Our starting design is a 71-residue helical minibinder, modelled against a bacterial diadenosine tetraphosphate hydrolase.

Starting binder: NKHFKVLVKYYKQQLKQMKEELGDSEVYKKAVKVLEEIEAKGEKGSEELMKEIAKLFRKLFKEYREKRKKQ

Target: MNCPFCRREELPVVLSNEYSFAIFDKYPVTPGHMLIIPKRHVSSWFDITKEERDSILELIEEGKKLLDVNFHPDGYNIGVNIGKAAGQTIFHLHVHLIPRYEGDIDNPTGGVRGVIPERRIYKRRL

In silico complex, binder last:
Amino acid sequence: MNCPFCRREELPVVLSNEYSFAIFDKYPVTPGHMLIIPKRHVSSWFDITKEERDSILELIEEGKKLLDVNFHPDGYNIGVNIGKAAGQTIFHLHVHLIPRYEGDIDNPTGGVRGVIPERRIYKRRL
Amino acid sequence: NKHFKVLVKYYKQQLKQMKEELGDSEVYKKAVKVLEEIEAKGEKGSEELMKEIAKLFRKLFKEYREKRKKQ
């Protein structure tokens, strides 16, 4: 099997439920960066079943609780990359749960708008 | 903490990955010592040490980001 997320028994699984599991990202952008991943090999958020969506949302909440207690973040970003044009490189869906800490970057305004770096901060501030 | 074992494994993996870049950092060296103490004492004895390692990891990520910046 060529997919890194299809062999859960070989992964350091942190949380699991009926249709999904969570791991810490091997290359975290912040301490505690988690991935929430459907057990079925499916590439897109738009192709998961309702049951899979409910399972993933449940683990996002459980992941937040784990992170709150153990890492004490000041905020979160949640996101997915769907398709090569959005930067997807592993075509097994993984939802990023990224804890944020005051001062982890200079001026974090805009958050996920930073997928287009030049457009993260829009001119209303200026 | 019901996630003790998985958190310890996570911290070990992250320190191994950081060693080449940050191994000379005083924060890194302290994180290694704290994690060794956590492993020696086990879950029951490590509650405060687990808080300390989380704080040290925030500092490590800041050091890593600062080292990657161009001046």

The binder's first helix lays V6, L7, Y10 and Y11 across a hydrophobic patch formed by target V14, F24 and F71. Its third helix sets F61 against the target's P28–P31 loop and reaches toward target D104–D106. Every structure and outcome here reflects a prediction model's picture of the interface, not a laboratory measurement.

Binder Y11 touches target F71, and binder F61 spans target P28 through P31. Do Y11V and F61H weaken predicted binding?

Result: Yes, greatly. V11 has no steady contact, and H61 keeps only target T30 and P31. Lost hydrophobic coverage is the likely cost.

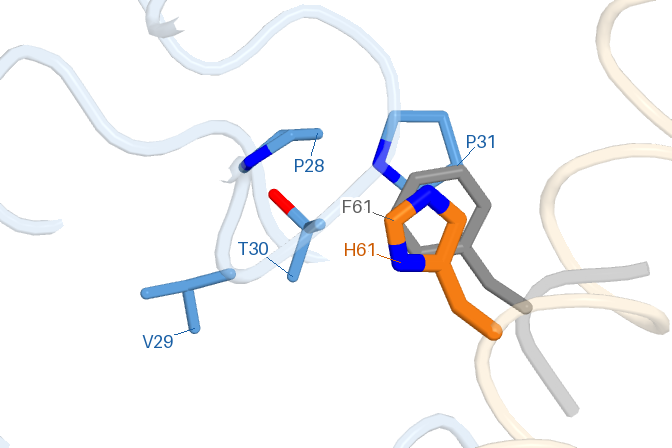
F61H beside target P28–P31, with the old side chain gray, the new one orange and target residues blue. Throughout, dashed lines are the polar contacts of just the one model drawn; the description keeps to bonds found in a majority of the models.

Binder H3 rests on target L66, while binder K59 has no steady partner. Would the model bind better or worse after H3Y and K59R?

Result: Neither, it should be similar. Y3 adds target V14 and L15 without evident benefit, and R59 stays free. The start remains the running best.

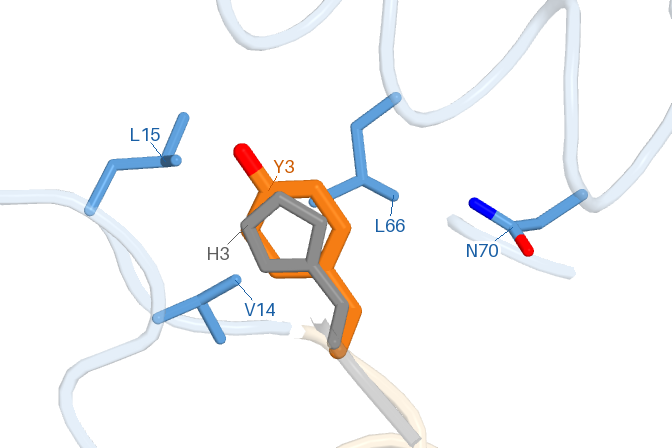
H3Y beside target V14, L15, L66 and N70.

Binder L7 nestles among target F24, N70 and F71, and binder H3 meets target L66. What would you expect H3V and L7Y to do to binding?

Result: Probably weaken it greatly. V3 keeps its partner, but Y7 loses target N70 and binder Y10 leaves target F71. Tyrosine may fit poorly here, though neither substitution is tested alone.

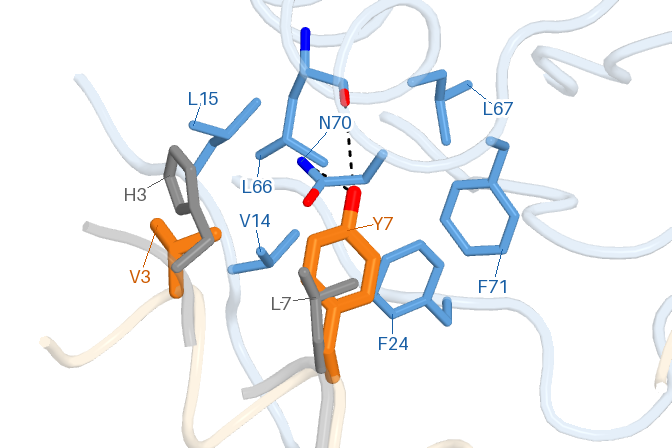
L7Y and H3V near target F24, L66, N70 and F71.

Binder H3 touches target L66, Q14 meets target P28 and the K26 backbone, and R65 engages target D104 and I105. Do H3Y, Q14V and R65Y weaken predicted binding?

Result: No, they strengthen it, and all three carry forward. Y3 adds target L15, binder V14 loses steady contact, and Y65 touches target V29 and hydrogen-bonds to the P28 backbone. Binder R58 also bonds to the backbone of target F71 and H72. These gains may outweigh the losses, but no single substitution earns the credit.

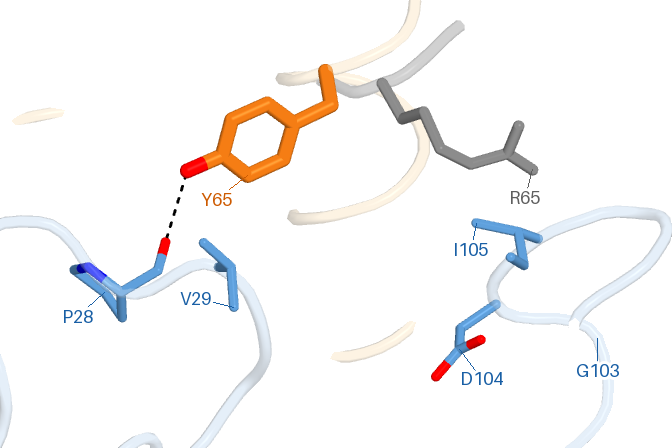
R65Y among target P28, V29 and G103–I105.

Binder F57 leans on target P31, while binder L60 makes no lasting contact. Would predicted binding be better or worse after F57E and L60V?

Result: Better, so both join the running best. E57 still touches target P31, and V60 stays free. Binder K69 gains a salt bridge to target D106 and Q17 reaches target Y27, while binder K62 and Y65 lose bonds to the target's backbone. Perhaps the helices settle more favorably.

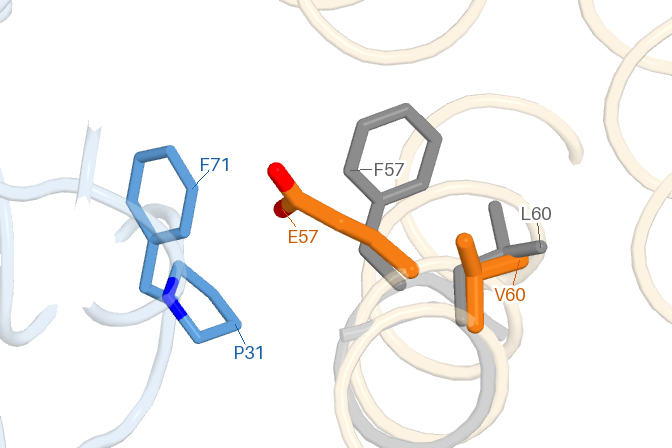
F57E and L60V with target P31 and F71.

Binder V6 sits against target V14 and F24, and F61 covers target P28–P31. What should V6M and F61H do to predicted binding?

Result: Probably weaken it. M6 only grazes the target. H61 hydrogen-bonds to the backbone of target V29 but loses P28, suggesting that new polar bonds do not repay lost packing.

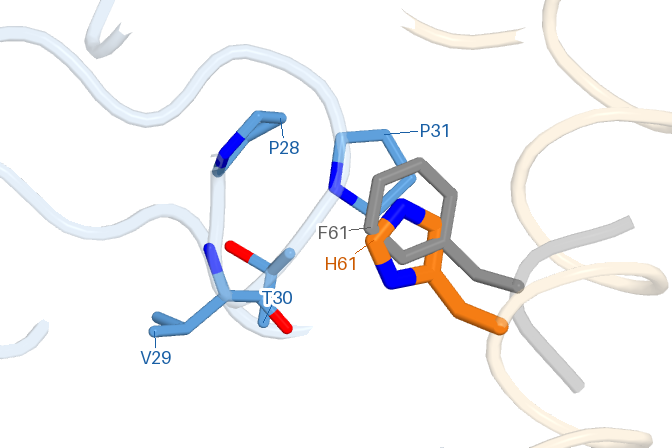
F61H against target P28–P31.

Binder Y10 touches target F24 and F71 and bonds to the G32 backbone. Binder Q17 engages target K26 and Y27, and R58 engages target F71, H72 and Y101. Do Y10E, Q17F and R58K weaken predicted binding?

Result: Yes, severely. The model cannot place this mutant reliably. Putting glutamate's charge against aromatic rings is one plausible cause.

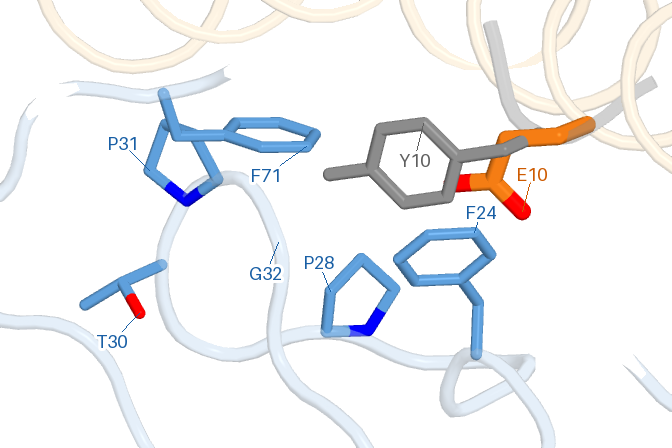
Y10E with target F24, G32 and F71.

Binder E57 touches target P31, part of the loop that binder F61 covers. Would the model bind better or worse after E57M and F61L?

Result: Far worse, apparently. M57 keeps its partner, but L61 misses target V29, and binder K69 loses its salt bridge. Leucine may cover this loop less well than a flat phenyl ring.

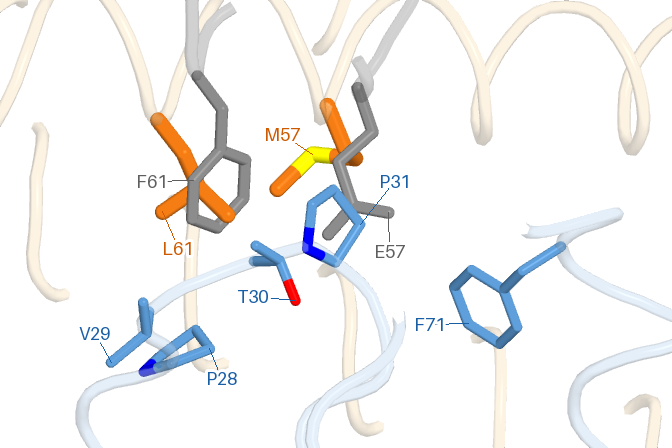
F61L and E57M beside target P28–P31 and F71.

Binder L7 and Y11 share target F71, with L7 also meeting target F24 and N70. What would you expect of binding after L7K and Y11E?

Result: Probably a large drop. K7 retains only target F71, which E11 scarcely brushes. Charged groups presumably pay too much for shedding water on this oily patch.

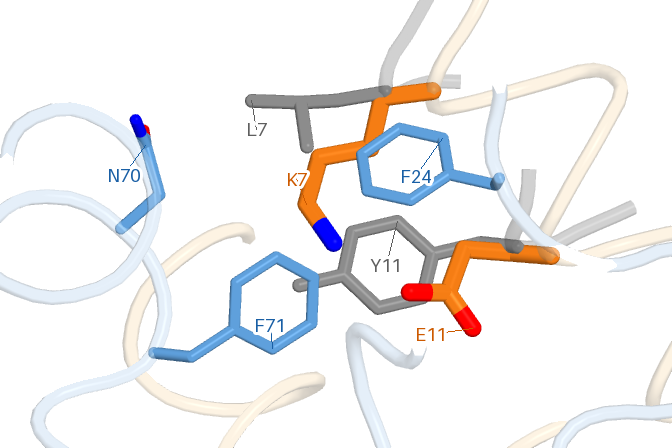
L7K and Y11E near target F24, N70 and F71.

Binder Y3 contacts target L15 and L66, and V6 contacts target V14 and F24. Do Y3F and V6D weaken predicted binding?

Result: Yes, sharply, and no dependable arrangement emerges. Aspartate is the likelier culprit, bringing charge to a hydrophobic contact, whereas Y3F removes only a hydroxyl.

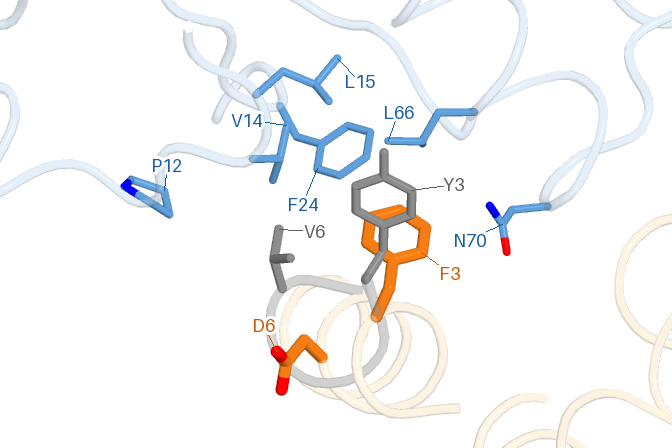
Y3F and V6D with target V14, L15, F24 and L66.

Binder Y10 engages target F24, G32 and F71, while E57 meets target P31. Would predicted binding be better or worse after Y10K and E57D?

Result: Far worse, with the binder's placement uncertain. Like glutamate, lysine probably cannot replace tyrosine's combination of ring packing and hydrogen bonding.

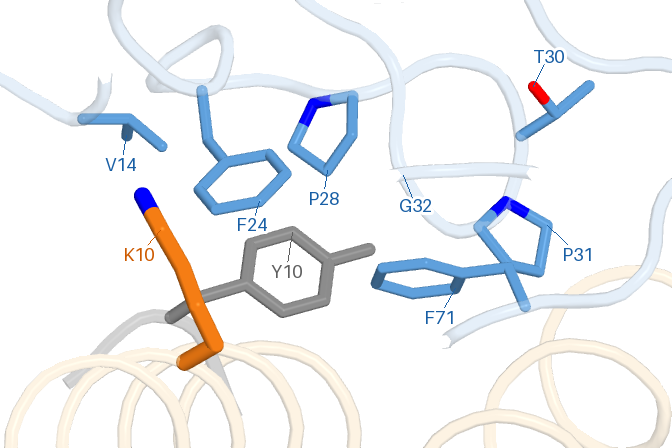
Y10K, laid onto the earlier design's pose, near target F24, G32 and F71.

Binder L7 touches target F24, N70 and F71, and R58 rests on target Y101 while bonding to the F71 and H72 backbone. What should the conservative pair L7M and R58K do to predicted binding?

Result: Probably weaken it greatly. M7 loses target F24, and K58 keeps target Y101 without the hydrogen bonds. Shape seems to matter beyond hydrophobicity and charge.

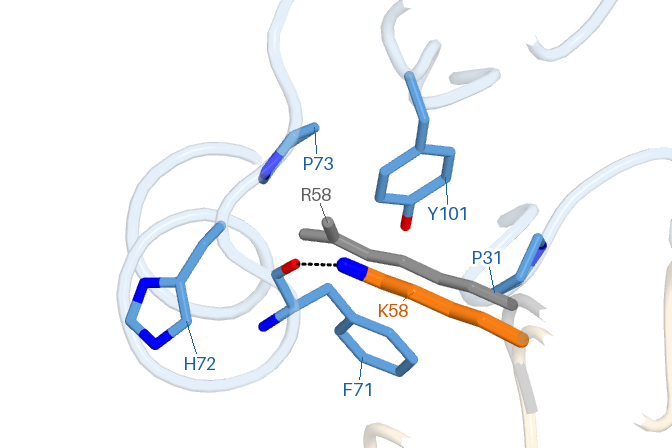
R58K beside target F71, H72 and Y101.

Binder Q17 bonds to target K26's backbone and touches Y27, while binder K62 lacks a steady partner. Do Q17N and K62R weaken predicted binding?

Result: No, they strengthen it, and both are kept. N17 preserves glutamine's contacts. R62 bonds to target G103's backbone and forms a salt bridge with target D106, which binder Y65 now engages too. This network plausibly offsets binder E66 approaching that same negative charge.

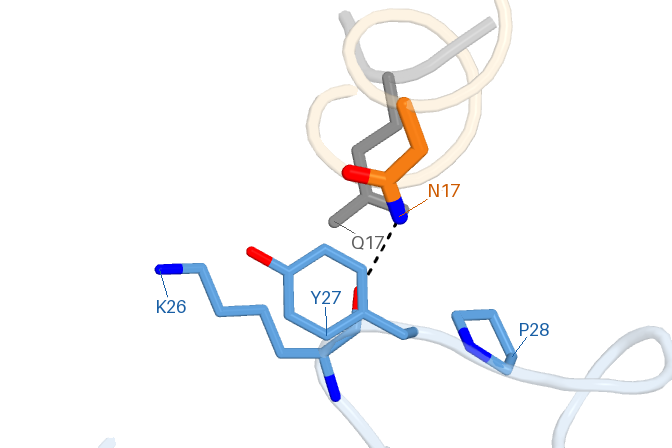
Q17N beside target K26, Y27 and P28.

Binder Y3 now touches target V14, L15 and L66, while binder D24 lies away from the interface. Would the model bind better or worse after Y3H and D24E?

Result: Neither, it should be similar, so the running best stands. H3 keeps only target L66, and E24 stays free. Tyrosine's extra reach again seems dispensable.

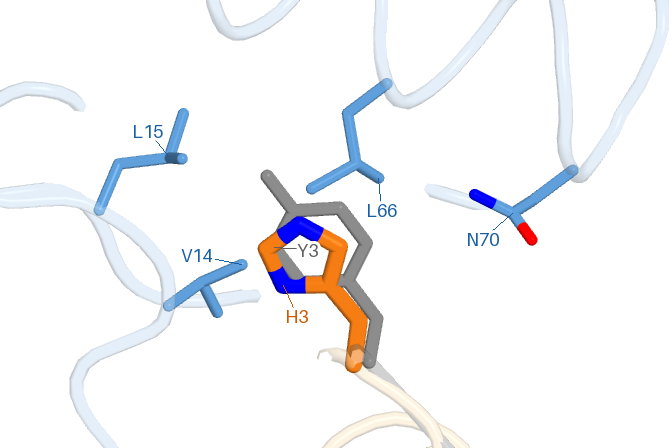
Y3H near target V14, L15, L66 and N70.

Binder Y10 lies among target F24, P28 and F71 and bonds to G32. Binder R58 meets target Y101, and F61 covers target P28–P31. What would you expect Y10F, R58Y and F61W to do to binding?

Result: Probably weaken it greatly. The model finds no trustworthy placement. The missing hydroxyl, lost charge or larger ring could each contribute.

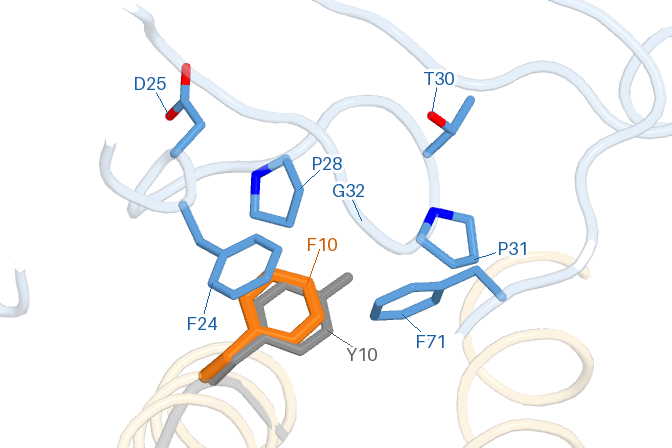
Y10F among target F24, P28, G32 and F71.

Binder D24, in a loop, and E36 and E39, on the second helix, have no steady target partners. Do D24E, E36K and E39I weaken predicted binding?

Result: Yes, greatly. The replacements also stay clear, yet binder Y10 stops packing against target G32, and Y11 leaves target F71. The contacts do not explain so large a drop.

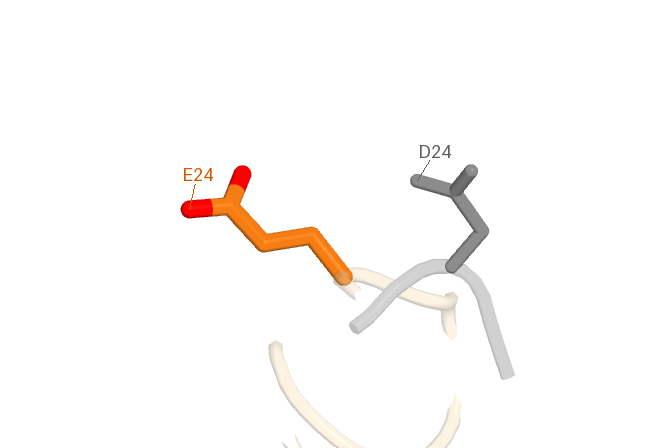
D24E, with the old binder laid onto the new pose and no target residue close enough to draw.

The best design overall carries H3Y, Q14V, Q17N, F57E, L60V, K62R and R65Y. It is predicted to bind far better than the start, with a confidently modelled interface.

Final binder: NKYFKVLVKYYKQVLKNMKEELGDSEVYKKAVKVLEEIEAKGEKGSEELMKEIAKLERKVFREYYEKRKKQ

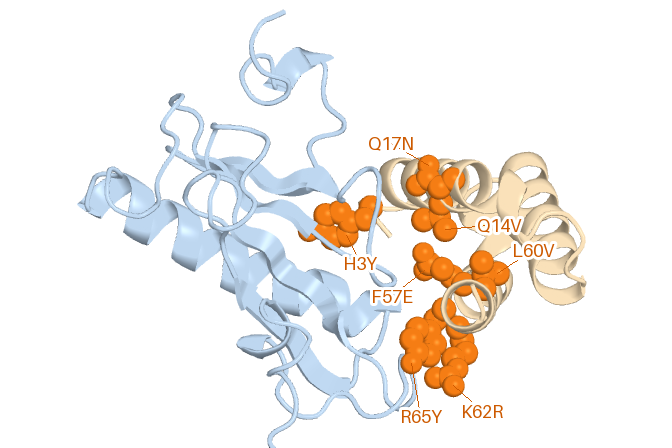
The final complex, with the target pale blue, the binder pale orange and side chains that differ from the start as orange spheres.

So what does this target want? Against target V14, F24 and F71, the predictions favor compact hydrophobic side chains at binder positions 6 and 7 and tyrosines at 10 and 11, with Y10 bonding to target G32's backbone. Over target P28–P31, they favor binder F61.

Around that core, they favor binder N17 bonding to target K26's backbone, R58 against target Y101, and binder R62, Y65 and K69 gathered around target D106. Binder position 3 accepts histidine or tyrosine, and 57 need not be aromatic.

They disfavor mutants that put charge at binder positions 6, 7, 10 or 11, or replace L7, R58 or F61 even with similar residues, and changes away from the interface are not automatically safe. Because the substitutions come in groups, each single-position preference remains an inference.